Biochemist: The target is a PIN domain-containing protein from Kocuria: MDLLLDRSVLLGVRTPERCPELAEVLRRHGHRRLFLPATVLGELLAERPDETLWAEQLELRFPGRVLPADAAVARAWGTLAATAAADPLAGLTAATALVHGLTVLTAEPGRYAGTGAPVLDASPARR

The starting design is a 65-residue minibinder: NSNEILLKLFKKFLKRLIKRGATEEEMEKINPKQIFFDIDDEEFFKRAEEILKEAKEEWKKKRSQ

In silico complex, binder last:
Amino acid sequence: MDLLLDRSVLLGVRTPERCPELAEVLRRHGHRRLFLPATVLGELLAERPDETLWAEQLELRFPGRVLPADAAVARAWGTLAATAAADPLAGLTAATALVHGLTVLTAEPGRYAGTGAPVLDASPARR
Amino acid sequence: NSNEILLKLFKKFLKRLIKRGATEEEMEKINPKQIFFDIDDEEFFKRAEEILKEAKEEWKKKRSQ
Repeated sequence: MDLLLDRSVLLGVRTPERCPELAEVLRRHGHRRLFLPATVLGELLAERPDETLWAEQLELRFPGRVLPADAAVARAWGTLAATAAADPLAGLTAATALVHGLTVLTAEPGRYAGTGAPVLDASPARR
Repeated sequence: NSNEILLKLFKKFLKRLIKRGATEEEMEKINPKQIFFDIDDEEFFKRAEEILKEAKEEWKKKRSQ
């Protein structure tokens, strides 16, 4: 199953000292195609408004793989919002994953609890 | 092959950025390892850095004119 990258993973790429093992996790899953939910670009810019260039570079890296929040995603989000306590942005990411048959790669797996989206924890096991 | 496509897109992005008048801060923030964070290919990064170096030289030339 291919991967949908959430804000936590992209922030970890941008600030590698905070997530030193993320590069290894990405290499371990390097055989999978990577996608972005379009709403993640908004999440990144809301948190770091001076990163417009970084958002453009992400679009460059994933040509044809930045998935829009279209009507299908919006309907899926509305359905899961009726039954899950996920914040709206996590809900839109989960809805994107469900519509496109993707697994969410995240360092914050608790964000997606109850959404029904498959999740892969980007944090390695702590041993 | 797909690495060649990405390198061509990277070069095109840099040319567009220079044409629109990128600031020194914007040019300094460009880091191929943070753009191509899932690629594990030393030759790819060597070529990406060469492209970036050439773009920075072009950028400096335009600002001095």

Where do they meet?

Structural biologist: The binder's first two helices face target Leu53, Glu56, Gln57, Leu60 and Arg61. The following binder loop reaches target Arg14, Trp54 and a hydrophobic patch including Val13, Leu26 and Phe62. All structures and outcomes here are computed, without experimental support.

Biochemist: The first trial changes binder Arg20 to Glu. What happens?

Structural biologist: Arg20, in helix 1, forms a salt bridge with target Glu56. Predicted binding is about unchanged, so the start remains the running best. Glu20 finds no steady partner, suggesting the bridge is dispensable in this design.

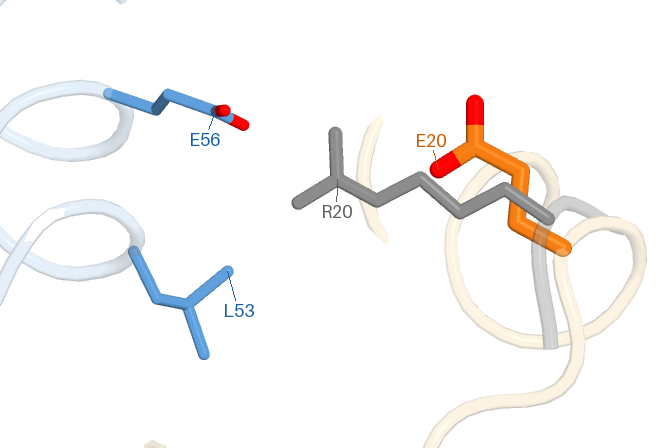
Binder Arg20 (old, gray) to Glu (new, orange), with target Leu53 and Glu56 in blue. In every panel, a dashed line is a polar contact in that particular model; the text goes by what most predictions agree on, which may be fewer bonds.

Biochemist: And binder Ile35 to Met?

Structural biologist: This loop residue rests against target Gln57. The substitution is predicted to be harmless, but isn't kept. Methionine adds target Leu60 while binder Phe36 loses it, possibly an even trade.

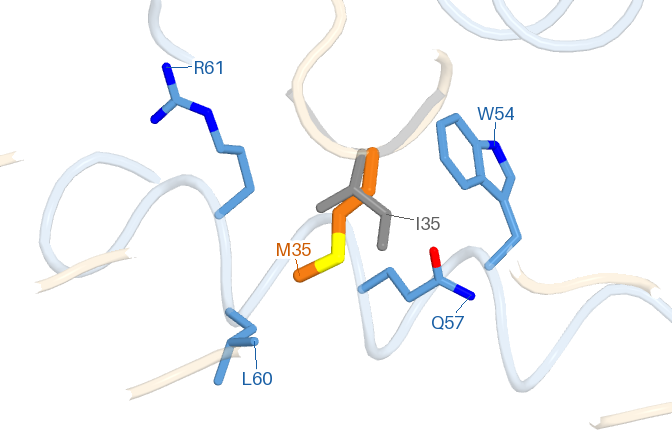
Ile35 to Met, with target Trp54, Gln57, Leu60 and Arg61.

Biochemist: Binder Glu26 to Gly?

Structural biologist: Glu26, in helix 2, leans on target Leu53. The variant is a poorer predicted binder and cannot be placed reliably. Glycine may loosen the helix as well as remove the contact.

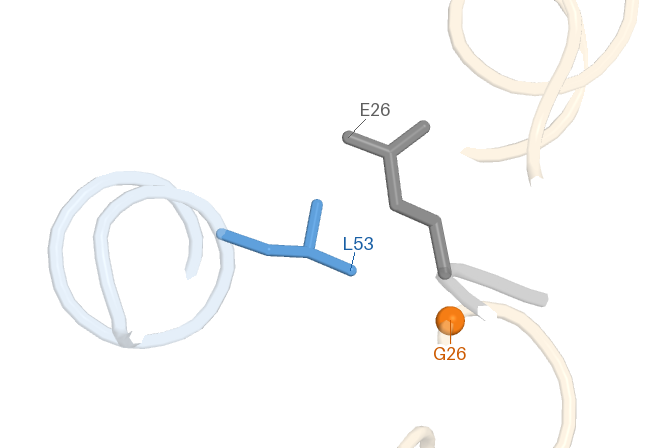
Glu26 to Gly, with target Leu53.

Biochemist: What about binder Lys12 to Arg?

Structural biologist: Lys12, in helix 1, has no steady target contact. Predicted binding stays level. Arginine finds none either, probably explaining the indifference.

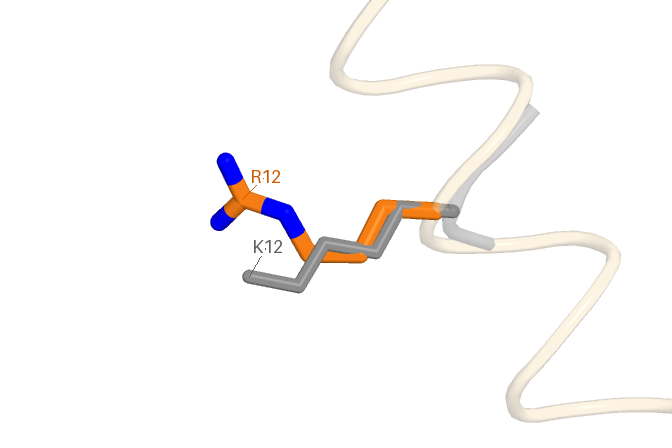
Lys12 to Arg, with no target residue close enough to draw.

Biochemist: Binder Gln34 to Leu?

Structural biologist: In the loop, Gln34 hydrogen-bonds to target Arg14, including its backbone, and lies against target Trp54. The variant is predicted to bind far more tightly and becomes the running best. Leucine touches target Pro16, and its nonpolar side chain may suit this surface better. The gain comes although binder Glu26, Lys29 and Phe36 lose their hold on target Leu53, Asp50 and Leu60, respectively.

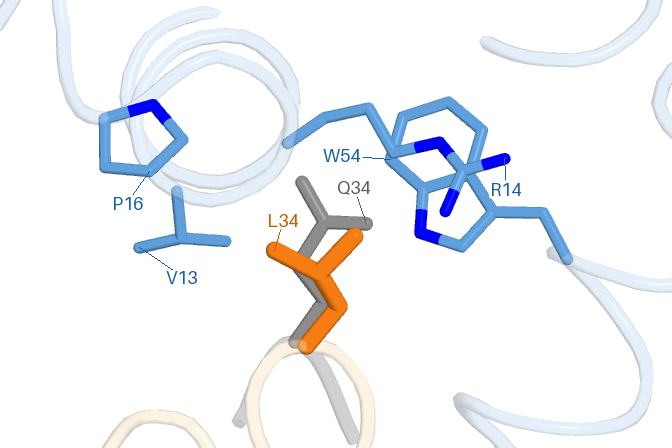
Gln34 to Leu, with target Val13, Arg14, Pro16 and Trp54.

Biochemist: With that carried forward, what does binder Asp38 to Phe do?

Structural biologist: Asp38, also in the loop, pairs with target Arg61 and touches the target's own Leu34. The result is a much poorer predicted binder, with no dependable placement. Replacing a small counter-charge with a bulky ring is the likely cost.

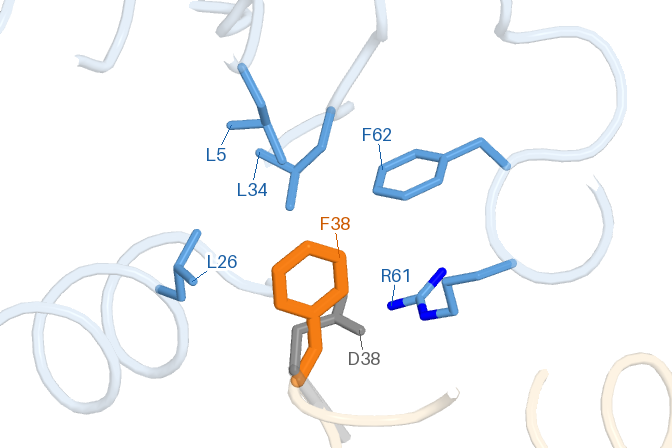
Asp38 to Phe, with target Leu34, Arg61 and Phe62.

Biochemist: Binder Leu17 to Val?

Structural biologist: Leu17, in helix 1, sits against target Leu53. Valine is predicted to be very harmful. It still touches Leu53, and binder Leu9 and Ile30 gain contacts, so the contacts don't explain this. Its shorter, beta-branched shape may suit the helix poorly.

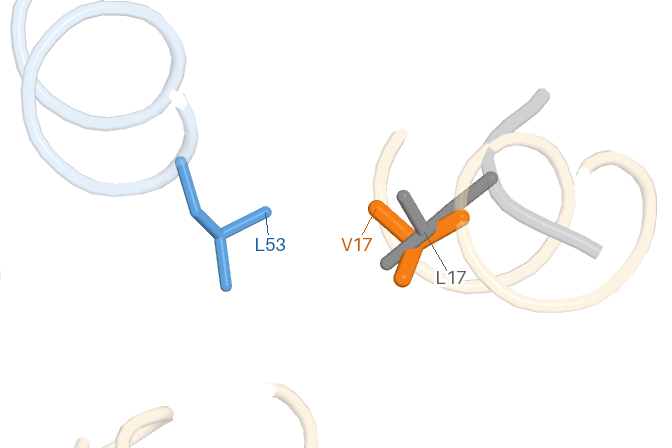
Leu17 to Val, with target Leu53.

Biochemist: And binder Leu17 to Lys?

Structural biologist: This replaces the same partner of target Leu53, and the design is predicted to bind far more weakly. Lysine pairs with target Glu56, which loses its bridge to binder Arg20. Together, the two trials suggest that both leucine's shape and its nonpolar character matter.

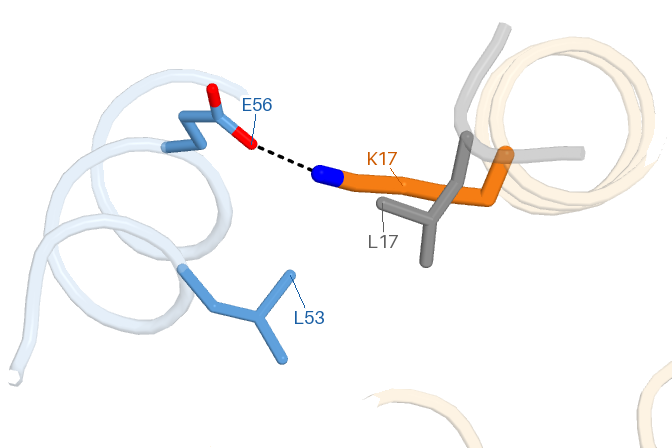
Leu17 to Lys, with target Leu53 and Glu56.

Biochemist: How does binder Arg20 to Leu fare?

Structural biologist: Arg20 still pairs with target Glu56 in the running best. This variant is a far poorer predicted binder. Leucine makes no lasting contact, and binder Arg16 takes over the bridge. Since glutamate is tolerated in the starting design, losing the bridge seems an incomplete explanation; the position may prefer polar residues, or the changed background may matter.

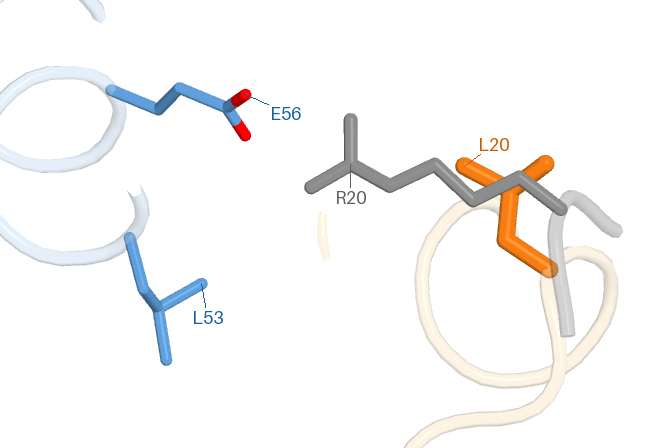
Arg20 to Leu, with target Leu53 and Glu56.

Biochemist: Binder Glu26 to Phe?

Structural biologist: Glu26 now only grazes target Leu53. Predicted binding is much weaker, and the binder's placement is uncertain. With glycine also unfavorable, this position may need a polar, helix-friendly residue.

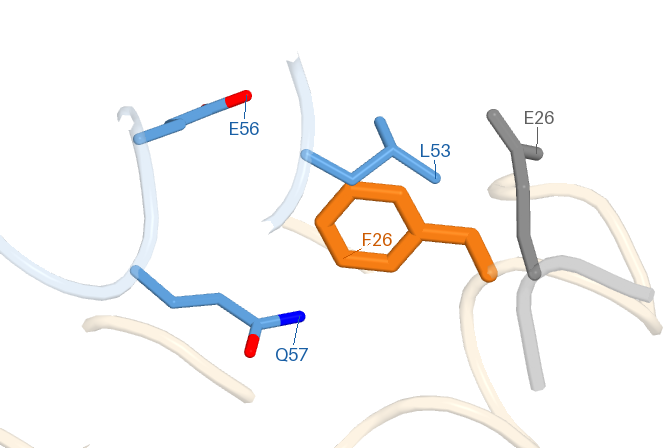
Glu26 to Phe, with target Leu53, Glu56 and Gln57.

Biochemist: Binder Lys12 to Glu?

Structural biologist: Lys12 still lacks a target partner. Reversing its charge is predicted to be harmless, and the running best stands. Glutamate also stays clear of the target, so charge here seems unimportant.

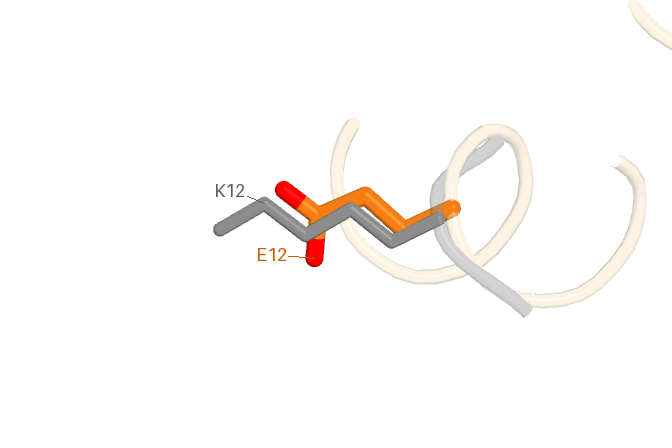
Lys12 to Glu, with no target residue in drawing range.

Biochemist: What about binder Lys29 to Glu?

Structural biologist: Lys29, in helix 2, just brushes target Asp50. The variant is predicted to bind more weakly. Glutamate only skims target Leu53, and a loose attraction to Asp50 may be lost.

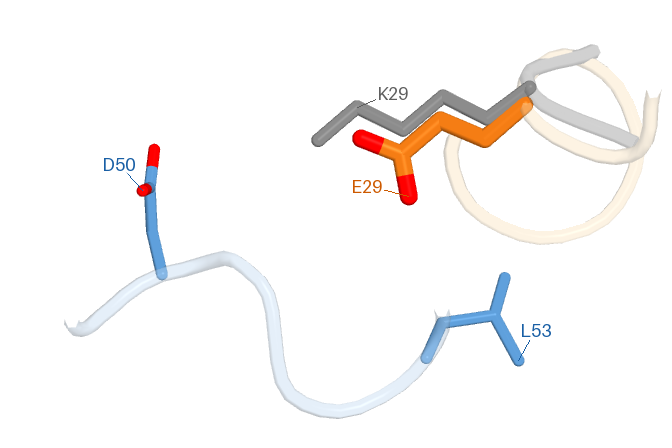
Lys29 to Glu, with target Asp50 and Leu53.

Biochemist: And binder Lys29 to His?

Structural biologist: Starting from that same faint contact with target Asp50, histidine is predicted to be harmful. It holds no steady contact. Histidine is mostly uncharged, so both results fit a preference for positive charge here.

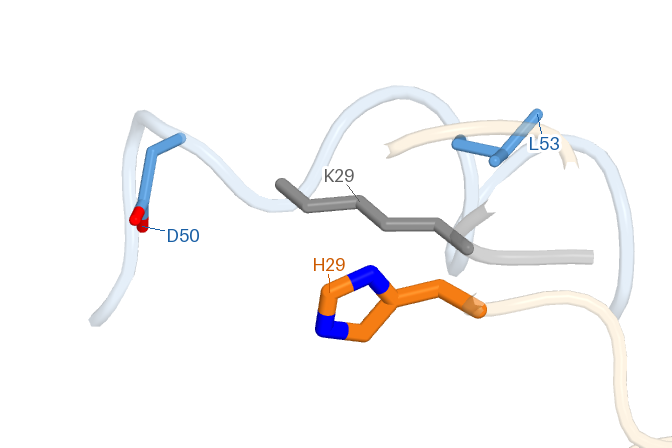
Lys29 to His, with target Asp50 and Leu53.

Biochemist: Binder Phe37 to Ile?

Structural biologist: From the loop, Phe37 nestles against target Val13, Leu26 and Phe62. Isoleucine makes a much poorer predicted binder. No reliable arrangement emerges; presumably the smaller side chain cannot cover the patch as the ring does.

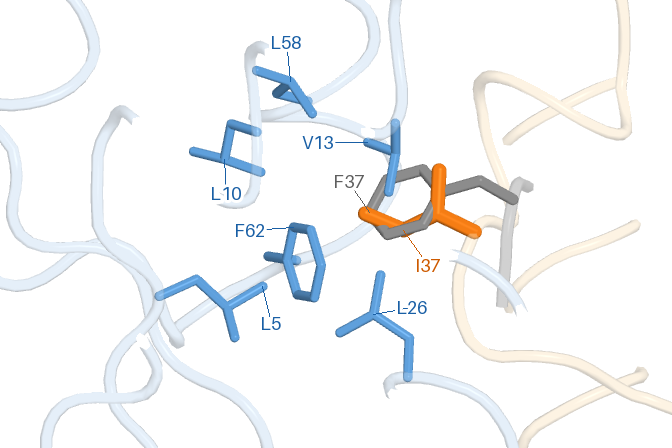
Phe37 to Ile, with target Leu5, Leu10, Val13, Leu26, Leu58 and Phe62.

Biochemist: Binder Ile35 to Tyr?

Structural biologist: Ile35 still rests on target Gln57. The substitution is predicted to be very harmful. Tyrosine adds target Arg61, and other contacts appear, while binder Leu6 loses target Pro63. That gives no clear explanation, though the site may accept flexible methionine more readily than a rigid ring.

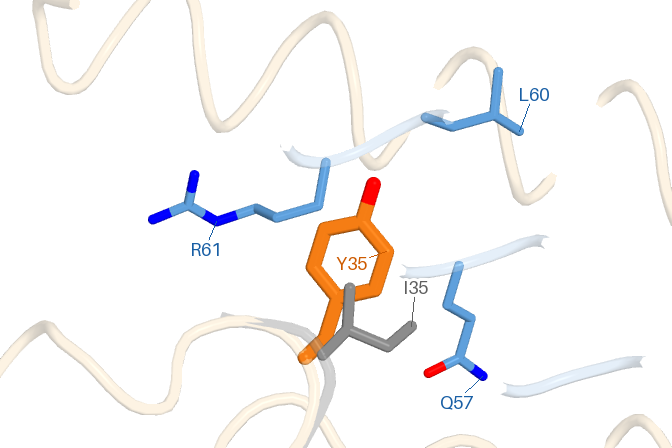
Ile35 to Tyr, with target Gln57, Leu60 and Arg61.

Biochemist: What does binder Phe44 to Ile do?

Structural biologist: Phe44, in helix 3, has no steady contact with the target. The design is predicted to bind more weakly. Isoleucine has none either, but contacts shift elsewhere: binder Phe36 loses target Arg61, for instance, while binder Leu9 gains target Leu60. Phe44 may support the fold that positions these residues.

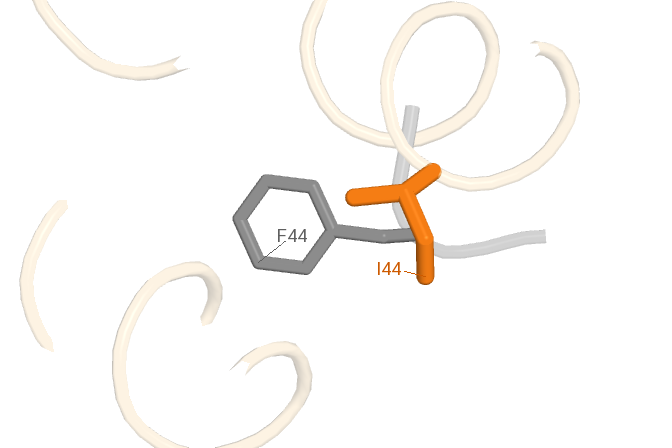
Phe44 to Ile, with no target residue near enough to show.

Biochemist: Binder Phe13 to Leu?

Structural biologist: Phe13, in helix 1, lies across target Leu53, Gln57 and Leu60. The variant is a far better predicted binder and becomes the running best. Leucine keeps Gln57 and Leu60. Binder Leu9, Arg16 and Leu17 gain target Arg61, Leu60 and Glu56, respectively, while binder Leu6 loses its contacts. The smaller side chain may let the helix settle more snugly.

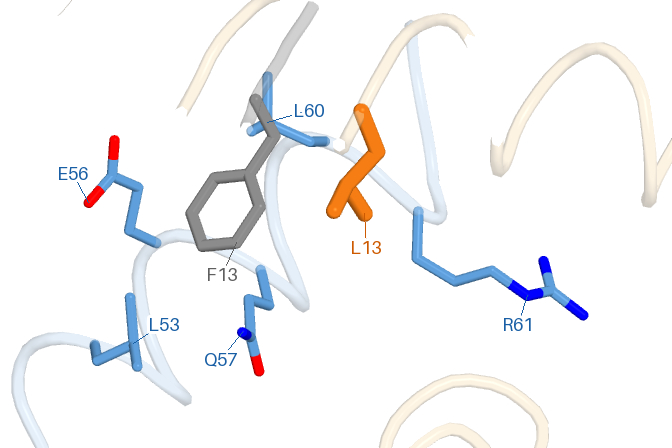
Phe13 to Leu, with target Leu53, Glu56, Gln57, Leu60 and Arg61.

Biochemist: On that design, binder Leu34 to Lys?

Structural biologist: Binder Leu34 now contacts target Val13, Arg14 and Trp54, with a backbone hydrogen bond to Trp54. With lysine, predicted binding is far weaker, and the placement is unreliable. A positive charge probably suits neither the nonpolar surface nor nearby Arg14.

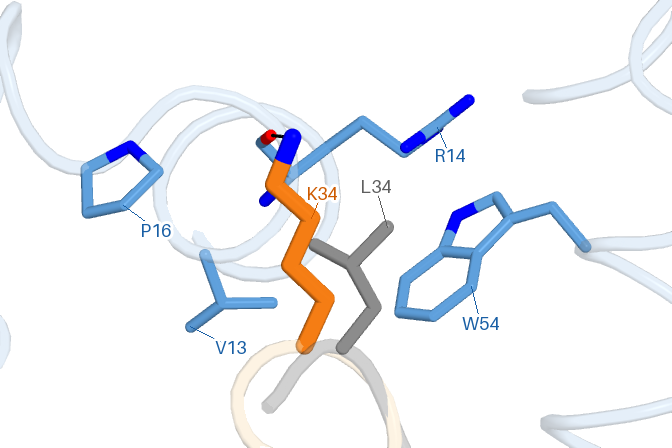
Binder Leu34 to Lys, with target Val13, Arg14, Pro16 and Trp54.

Biochemist: Which design is best overall?

Structural biologist: The one carrying Gln34 to Leu and Phe13 to Leu, predicted to bind far more tightly than the start, with a confidently modelled interface: NSNEILLKLFKKLLKRLIKRGATEEEMEKINPKLIFFDIDDEEFFKRAEEILKEAKEEWKKKRSQ

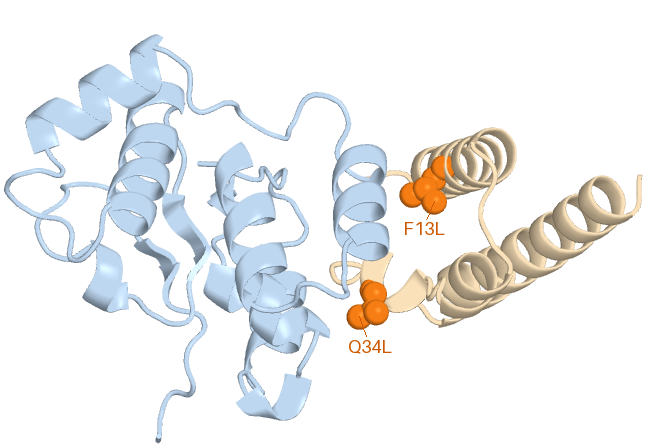
The final complex, with the target pale blue, the binder pale orange and the side chains that differ from the start as orange spheres.

Biochemist: So what does this target want from a binder?

Structural biologist: The predictions favor well-fitted nonpolar side chains on helix 1 and the loop. That means binder Leu13 against target Gln57 and Leu60, binder Leu17 against target Leu53, and binder Leu34 against target Val13, Arg14 and Trp54. Binder Phe37 supplies a ring for the hydrophobic patch, and binder position 35 takes isoleucine or, at least in the starting design, methionine.

Around these, they favor binder Asp38 opposite target Arg61, binder Arg20 opposite target Glu56, and keeping binder Glu26, Lys29 and Phe44. Binder position 12 tolerates either charge.

They disfavor lysine at binder positions 17 and 34, leucine at 20, glycine at 26, smaller beta-branched residues at 17, 37 and 44, and the aromatic rings tried at 13, 26, 35 and 38. Fit appears to matter more than added bulk or extra contacts.